# A minibinder against an Actinoplanes DUF2690 protein

A tryptophan on a β-strand was the landmark of this site on a DUF2690 domain-containing protein from Actinoplanes. The same strand carried an aspartate, a tyrosine and a glutamate, and ran into a loop bearing an arginine. All structures and rankings here were computed from predicted interfaces, and none was measured.

Target sequence: MTWFARAATALLTLVATATVLTPGGATAAAPGGRTFLKATTIRSDDGKVLPATIYRLPNGYTETVVEPAAFQKALAAAAESSDPCGYVCDGKNPATYPVLGRDGHTYLCGSDAFSPRTLNGGYAVVELRYSPRCRTAWTRGCCYTVFSGFSYYSNGVQRDWVYAEARNSGKSVYTVMLNDAYLQYKACYDSQIGGTPEWACTGKY

Starting binder sequence: RLILKVKEDEDILLMRVNPRGEGDLEAYKEFMEIFLEYLKALSETDDEEERKRIRKEFVEKLRELMEKYYGDIGDDFFQN

Predicted complex (target, then binder):
């Protein structure tokens, strides 16, 4: 048995439910039990239009996900213009925090941001916000609830988390950003206001 | 050490929390108890003046928590 065969066997044990979904089946379900609803586009804060897909999740919510190839194209373009911000960006305001571009000009982390994932639960909408320029993520959302974001190392161990609430509950809010270079982040809202939060979350990026 | 940065102003309450303070699990547990009690208290009233008072009390409890374990709390997220 080769190294890959042993790793594949272990993966099948750990990811058995995901690997039972075959591409050749009569209905190929999207990852995580979600179903395709429609193709769409989203717009970045610097005006780029990115293709995206709307999915229905098992719990009835919808999630809009930027196409992976479009996301990678945005990252590749950003990599040509600046280095990632890194951990110094943890806790910084994306609307005001600058990075130095290779062209010698400074740019704000939020100025090229877009939402790779947006979760719509009917009562609230939460966005995983991402800065290609800084390689940072944060949560933006509305309305009438509280919002969080959770950061993870690539091995799945949780890092920092962030929280935001508006005093005027009908107002949108956003959290401070966290480094997301070679890390993962998910954006959440509390789907049950009162007591222990029940976080409804986007997928990770 | 537990990292807890809190910013409260007229419109927004923001937090950044690092739960992985080895030797500081008691501080994080106590933070979570305070936070969950805060969310419960908010859910029990619709009165905006009472909600403002509950938020101020919460921030003060967080300040006391950080002083108890570390001697100070950073509460200025927007000077970055």
């Amino acid at each position: 048995m080769t190294w890959f065969a042993r790793a594949a066997t272990a993966l099948l044990t750990l990811v058995a439910t995901a690997t039972v979904l075959t591409p050749g089946g009569a209905t190929a379900a999207a990852p995580g039990g979600r179903t395709f609803l429609k193709a769409t586009t989203i717009r970045s804060d610097d005006g780029k239009v990115l293709p995206a897909t709307i999915y229905r999740l098992p719990n009835g919510y919808t999630e809009t996900v930027v196409e992976p190839a479009a996301f990678q194209k945005a990252l590749a373009a950003a990599a040509e213009s600046s280095d990632p911000c890194g951990y110094v960006c943890d806790g910084k305001n994306p609307a005001t925090y600058p990075v130095l571009g290779r062209d010698g000009h400074t740019y704000l982390c939020g100025s090229d941001a877009f939402s790779p994932r947006t979760l719509n639960g009917g009562y609230a909408v939460v966005e995983l916000r991402y800065s290609p320029r800084c390689r940072t993520a944060w949560t933006r959302g509305c309305c009438y609830t509280v919002f969080s974001g959770f950061s993870y190392y690539s091995n799945g161990v949780q890092r920092d988390w962030v929280y935001a609430e508006a005093r005027n509950s009908g107002k949108s809010v956003y959290t401070v950003m966290l480094n997301d270079a070679y890390l993962q982040y998910k954006a959440c809202y509390d789907s049950q206001i009162g007591g222990t939060p029940e976080w409804a979350c986007t997928g990770k990026y | 050490r537990l990292i807890l940065k809190v910013k409260e102003d007229e419109d927004i309450l923001l937090m950044r929390v690092n739960p992985r303070g080895e030797g500081d699990l008691e501080a994080y547990k106590e933070f979570m108890e305070i936070f969950l009690e805060y969310l419960k208290a908010l859910s029990e009233t619709d009165d905006e003046e009472e909600r403002k008072r509950i938020r101020k009390e919460f921030v003060e409890k967080l300040r006391e928590l950080m002083e108890k374990y570390y001697g100070d709390i950073g509460d200025d997220f927007f000077q970055n």

The binder had 80 residues, so higher numbers always denote the target; other residues are the binder's unless stated. Its second strand paired with the target's through backbone hydrogen bonds from Leu13 to Glu165, Met15 to Tyr163 and Val17 to Trp161. From its first helix, Phe31 and Phe35 leaned on Trp161, and Leu39 on Pro197. Each variant was compared with its parent, the best design up to that point.

## 1. S43L/R55Y

S43L/R55Y ranked far worse than the starting design and yielded no reliable pose. Ser43, on the first helix, had grazed the target loop from Ile193 to Gly195, where leucine may have been too bulky. Arg55, on the second helix, had formed a salt bridge with Glu165, which tyrosine could not replace.

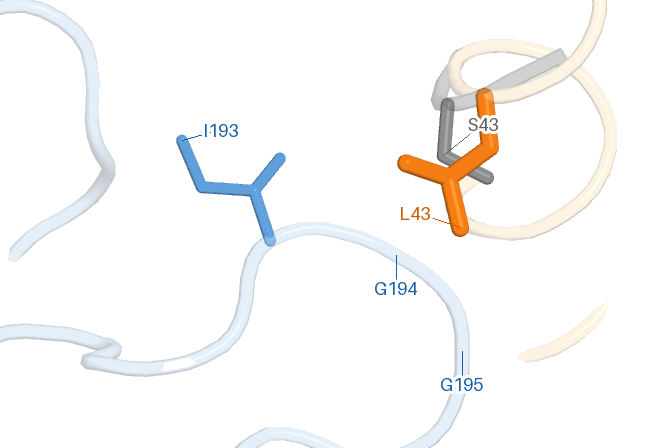
S43L overlaid on the parent's pose near Ile193, Gly194 and Gly195, with the old side chain gray, the new one orange and target residues blue. Each close-up shows one of several predicted models, with close polar atoms joined by dashes; the text counts only contacts that most of the models share.

## 2. E10N/D11E/R55Q

The predicted effect of E10N/D11E/R55Q was strongly negative, with no dependable placement of the binder. In the loop between the binder's strands, Glu10 had brushed Arg167, while Asp11 had made a backbone hydrogen bond to it and a salt bridge with Lys171. Glutamate kept that charge but lengthened the side chain, and Gln55 removed the charge facing Glu165. Either could have contributed.

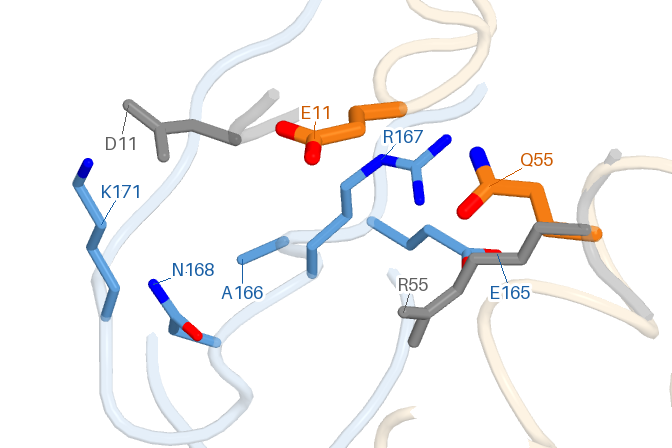
D11E and R55Q overlaid on the parent's pose beside Glu165, Arg167 and Lys171.

## 3. D11N/Y38F

D11N/Y38F ranked far below the parent. The pose shifted, and Asn11 held neither Arg167 nor Lys171. Phe38, on the first helix, lacked the hydroxyl with which tyrosine had hydrogen-bonded to Glu165, and only skimmed Tyr163. Both mutations preserved shape well, suggesting that the lost polar chemistry mattered.

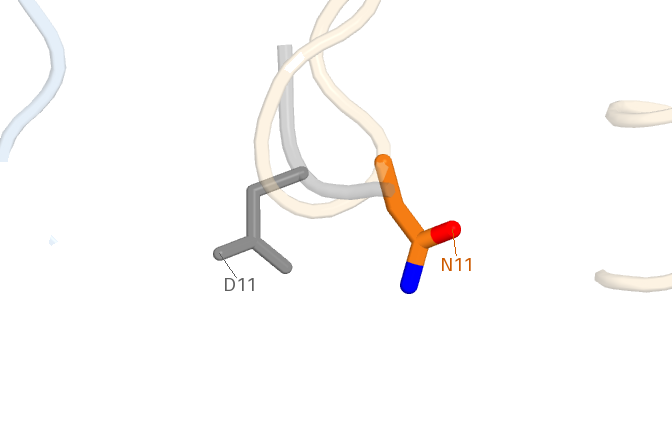
D11N with the parent overlaid on the new pose, and no target residue near enough to draw.

## 4. L14A/F35Y

For L14A/F35Y, the predicted effect was strongly negative and the pose uncertain. Leu14 had rested against Ala164 from the pairing strand, a contact that alanine would probably struggle to reach. Phe35 had lain against Trp161 and Tyr163, where an added hydroxyl may have been hard to accommodate.

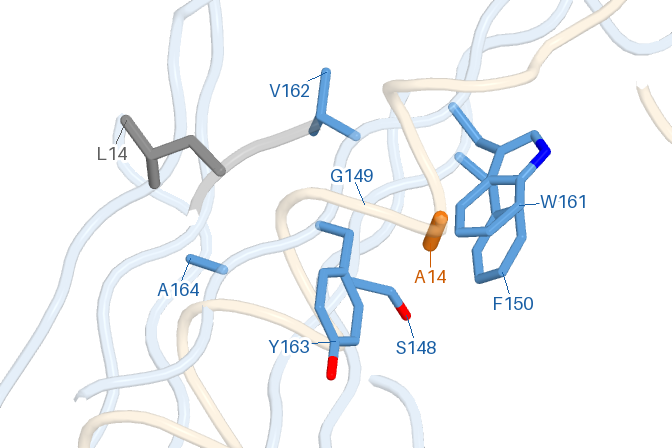
L14A overlaid on the parent's pose near the strand from Trp161 to Ala164.

## 5. L14F/F31L

L14F/F31L also ranked much worse. Phe14 kept Ala164 and reached Thr175, but Leu31 lost the contact that phenylalanine had made with Trp161. The binder moved, and the backbone bond from Asp11 to Arg167 disappeared. The extra reach apparently did not compensate for these losses.

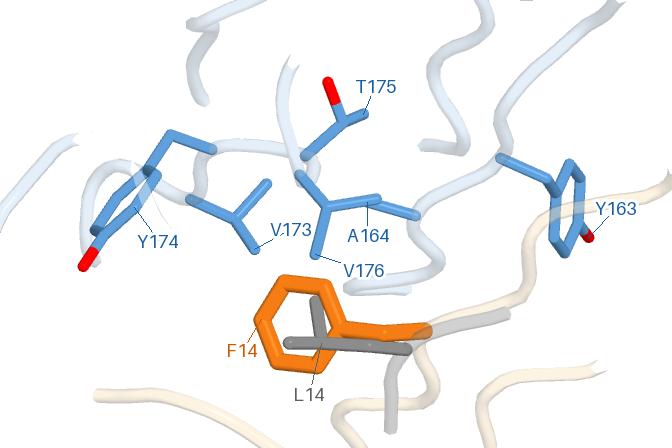
L14F near Ala164 and Thr175.

## 6. E8Y/I12V/L39M

E8Y/I12V/L39M ranked better and became the parent. On the first strand, Tyr8 still lay against Arg167, though without glutamate's salt bridge. Val12 retained light contact with Glu165 and Arg167 and added a touch on Val173, while Met39 took over the packing on Pro197. Leu13 gained contact with Tyr163. The nonpolar fit may have improved, but no single mutation could be credited.

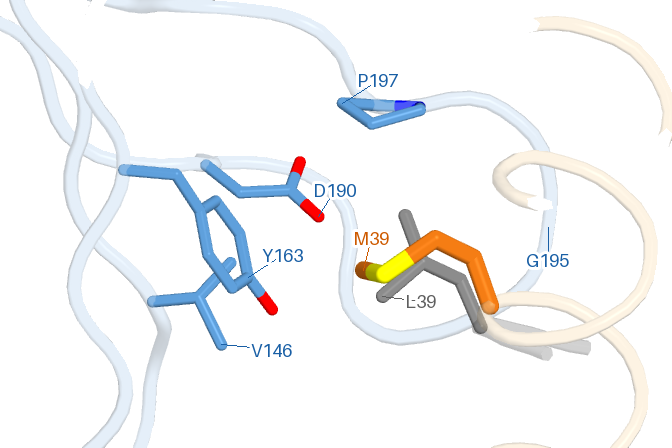
L39M beside Tyr163, Gly195 and Pro197.

## 7. M39L/S43P/F77I

M39L/S43P/F77I ranked about level with the parent and was not kept. In a shifted pose, Leu39 met both Tyr163 and Pro197. Pro43 traded serine's packing on Gly194 for a light touch on Ile193, and Ile77, near the binder's end, lost a marginal contact with Gly91. Lys40 settled against Gly195, so gains and losses may have balanced.

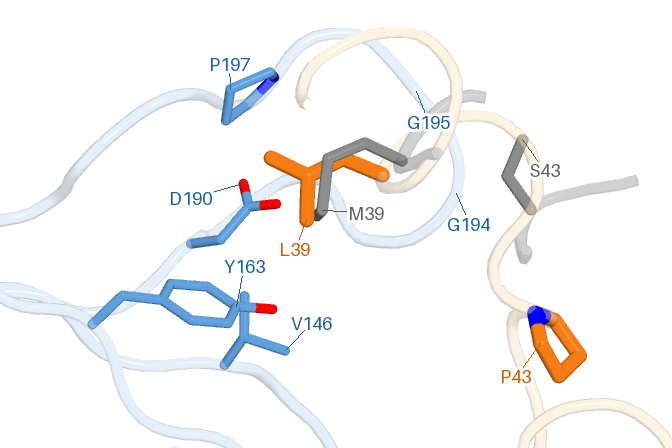
M39L and S43P near Tyr163, Gly194 and Pro197.

## 8. E10I/M15Q/M39I

E10I/M15Q/M39I had a strongly negative predicted effect, leaving the binder without a convincing pose. Glu10 had been peripheral, but Met15 had packed on Tyr163 at the center of the strand pairing, a setting that may not suit a polar amide. Isoleucine, branched close to the backbone, may also have fitted the helix and Pro197 less well than Met39.

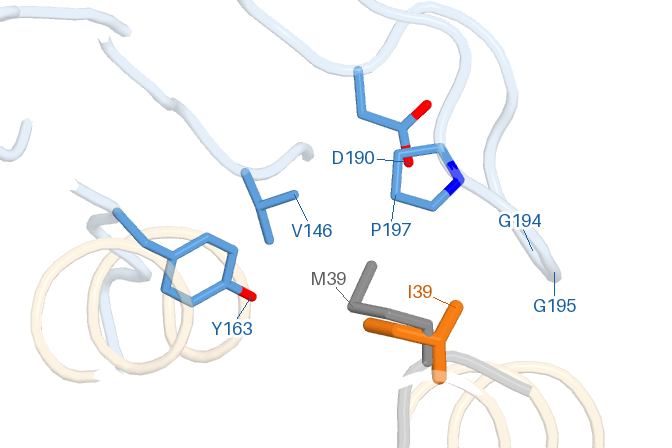
M39I overlaid on the parent's pose near Tyr163 and Pro197.

## 9. L13N/M39I

L13N/M39I ranked far worse, and its pose could not be trusted. Leu13 had touched Tyr163 while its backbone bonded to Glu165. Asparagine is more polar and less inclined to form strands, so it may have undermined both roles. Because Ile39 was also present, the cause remained unresolved.

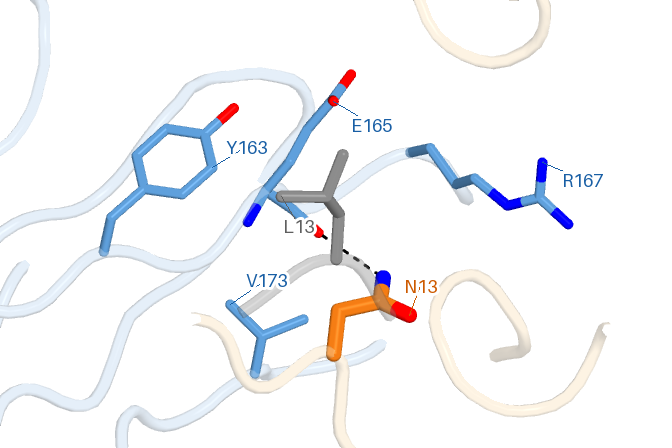
L13N near Tyr163, Glu165 and Arg167.

## 10. F35M/L36Y

The predicted effect of F35M/L36Y was negative by a wide margin. Met35 still reached Trp161 and Tyr163, and Tyr36 added Pro197 to leucine's contact with Thr196. However, the pose shifted, and Tyr8 and Asp9 both let go of Arg167. Reshaping this face of the helix may have displaced the binder's loop.

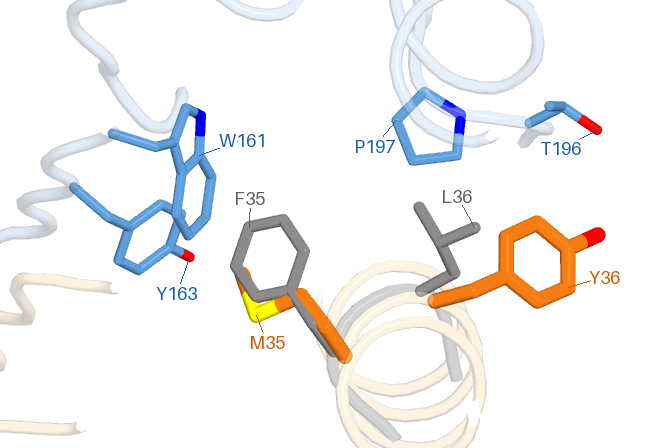
F35M and L36Y near Trp161, Tyr163, Thr196 and Pro197, with the parent overlaid on the new pose.

## 11. L14Y/N18R/M39S

L14Y/N18R/M39S ranked worse. Tyr14 stayed on Ala164. At the strand's end, Arg18 replaced asparagine's hydrogen bond to Asp160 with a salt bridge, but brought positive charge close to Arg159. Ser39 gave up Pro197 for a hydrogen bond to the Gly195 backbone. Tyr8, Asp9 and Asp11 lost their hold on Arg167, and the new polar contacts seemingly fell short of repaying these costs.

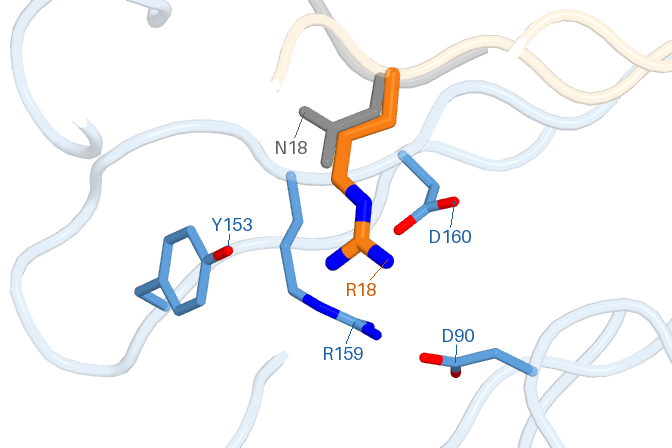
N18R beside Arg159 and Asp160, with the parent overlaid on the new pose.

## 12. D9E/M15Q/S43F

D9E/M15Q/S43F ranked much worse and found no credible pose. Asp9 had hydrogen-bonded to Arg167 through its backbone, which glutamate could in principle also do. Likelier problems were the polar Gln15 facing Tyr163 and the large Phe43 where serine had sat against Gly194.

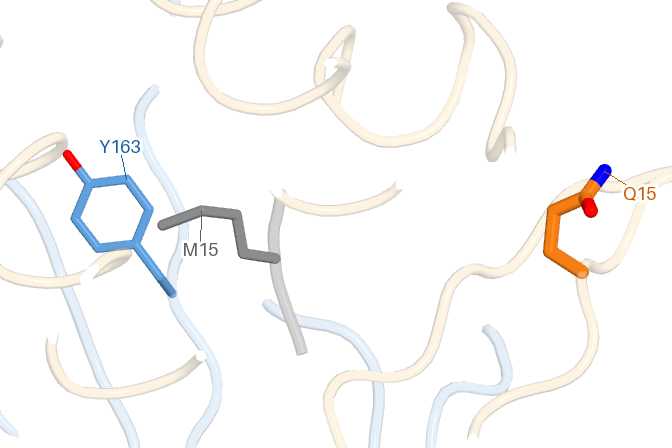
M15Q overlaid on the parent's pose beside Tyr163.

## 13. M15V/R20Q

The predicted effect of M15V/R20Q was positive, and this variant became the parent. Val15 preserved both the backbone bond and the packing with Tyr163. Valine is nonpolar and favors strands, which could explain why it fared differently from glutamine. In the following loop, Gln20 dropped arginine's contact with Tyr153. Phe35 gained Trp199, while Leu13 lost Tyr163. Neither mutation was tested alone.

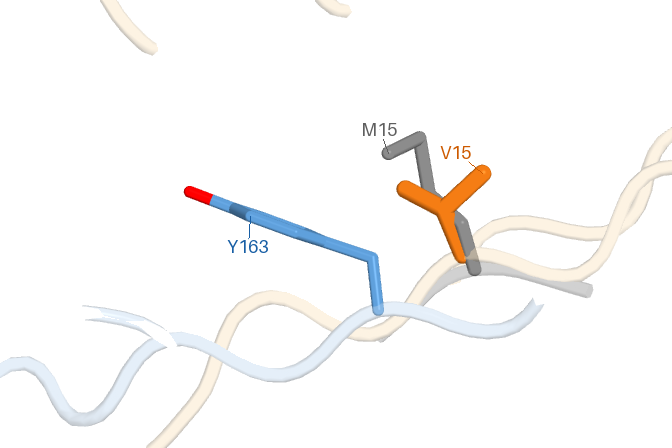
M15V beside Tyr163, with the parent overlaid on the new pose.

## 14. L25A/K40F/L42Y

L25A/K40F/L42Y, all on the first helix, ranked worse. Position 25 had no lasting target contact either way, Phe40 merely brushed Gly195 as lysine had, and Tyr42 lost a faint touch on Glu165. These changes explained little directly. Elsewhere, Tyr28 and Gln79 gained hydrogen bonds to Trp161 and Gly91, respectively, but Asp9 lost Arg167 and Phe35 lost Trp199.

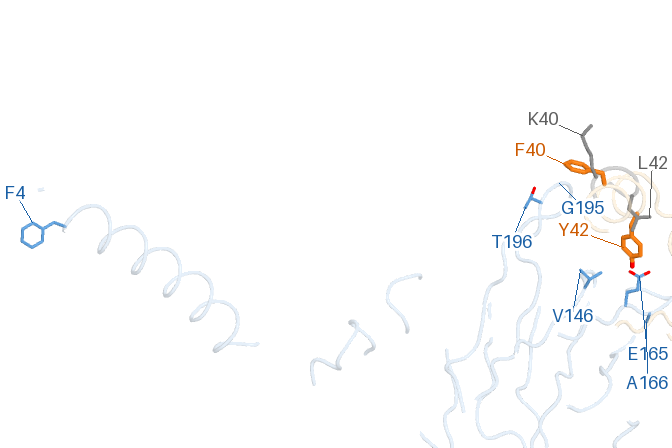
L42Y and K40F near Glu165, Gly195 and Thr196.

## 15. V12H/Y28I/R51F

V12H/Y28I/R51F had a large negative predicted effect. His12 made a new contact with Ala166, and Phe51, on the second helix, with Arg167. Ile28 lost tyrosine's contact with target Val20, and Asp9 lost its bond to Arg167. Lys52 and Arg55 no longer lay near that arginine's like charge, but any relief was apparently outweighed.

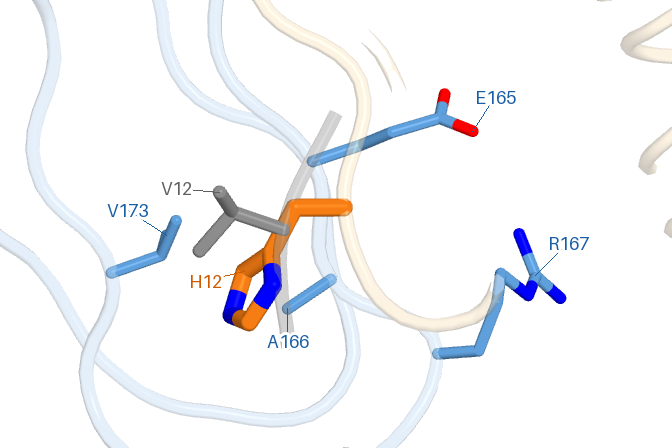
V12H beside Glu165, Ala166, Arg167 and Val173.

## 16. D11K/R16K

D11K/R16K ranked far worse, with no well-defined pose. Lys11 reversed the charge at a position whose backbone had bonded to the positive Arg167. Arg16 had packed on Val162 and formed salt bridges with Asp90 and Asp160. Lysine kept the charge but lacked the broad guanidinium group that probably helped span these aspartates.

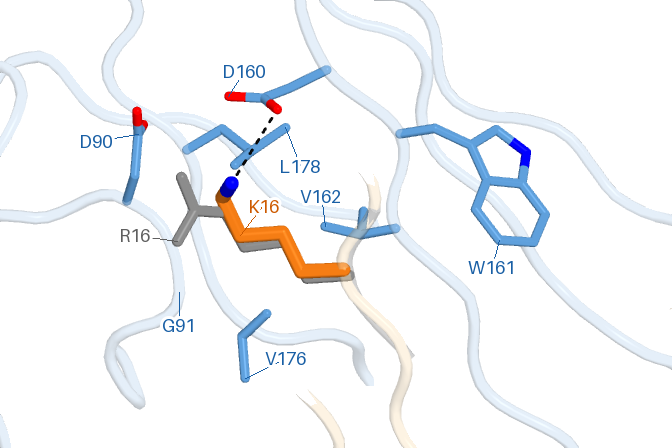
R16K near Asp90, Asp160 and Val162.

## 17. V12P/K40E

The predicted effect of V12P/K40E was strongly negative, and the binder's placement was unreliable. Both original side chains had touched the target only lightly. Proline, however, constrains the backbone and lacks an amide hydrogen, so it may have distorted the strand between Asp11 and Leu13. Glu40 also reversed a charge near Gly195.

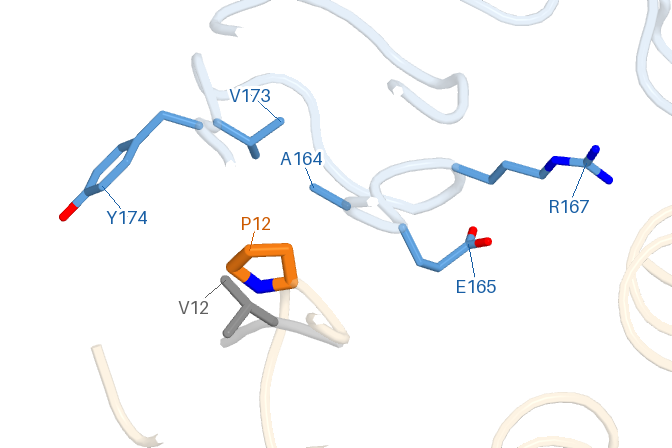
V12P near Glu165, Arg167 and Val173.

## 18. L14F/R51K/Q79G

L14F/R51K/Q79G ranked far below the parent. Phe14 packed on Ala164 as leucine had, Lys51 grazed Arg167, and position 79 stayed out of regular contact. Leu36 gained Pro197, while Asp9 lost its bond to Arg167. The contacts did not explain so large a drop, although every variant with an aromatic residue at position 14 had ranked worse.

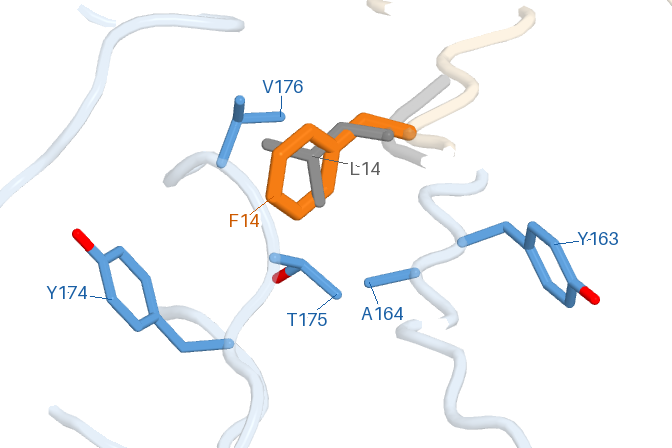
L14F near Ala164, Thr175 and Val176.

## The final design and what the target favored

The best design was variant 13, which carried E8Y/I12V/M15V/R20Q/L39M. It ranked far better than the start, with a confidently predicted interface.

Final binder sequence: RLILKVKYDEDVLLVRVNPQGEGDLEAYKEFMEIFLEYMKALSETDDEEERKRIRKEFVEKLRELMEKYYGDIGDDFFQN

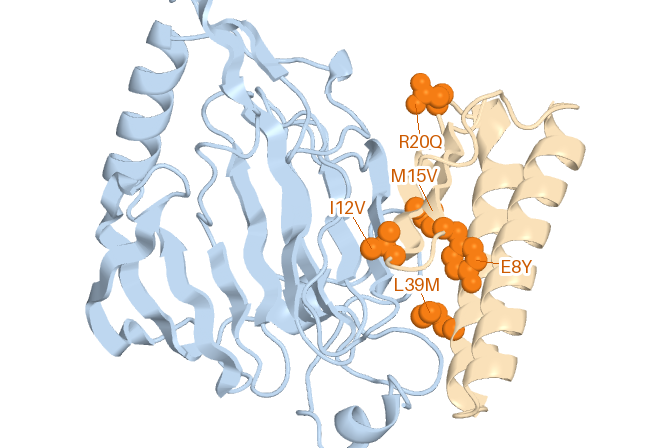
The final complex, with the target pale blue, the binder pale orange and side chains that differ from the start as orange spheres.

Since mutations always came in groups, the preferences at individual positions were inferences. The predictions favored a regular strand paired with the target from Trp161 to Glu165, with nonpolar Leu13, Val15 and Val17, compact Val12, and Leu14 against Ala164. On the first helix they favored aromatic Phe31 and Phe35 against Trp161, with Phe35 also reaching Tyr163 and Trp199. Methionine or leucine suited position 39 beside Pro197, and a small residue suited position 43 near Gly194.

Around this core, the predictions favored Arg16 between Asp90 and Asp160, Asn18 at Asp160, and the Tyr38 hydroxyl and Arg55 charge at Glu165. They also favored a loop that let the backbones of Asp9 and Asp11 hold Arg167, a grip that loosened in many lower-ranked variants.

The changes to avoid, on this computed evidence, were polar residues at positions 13 and 15, proline or histidine at 12, alanine or aromatics at 14, isoleucine or serine at 39, bulk at 43, and replacements for Asp11 or Arg55. New contacts seldom improved the ranking when established ones were lost with them.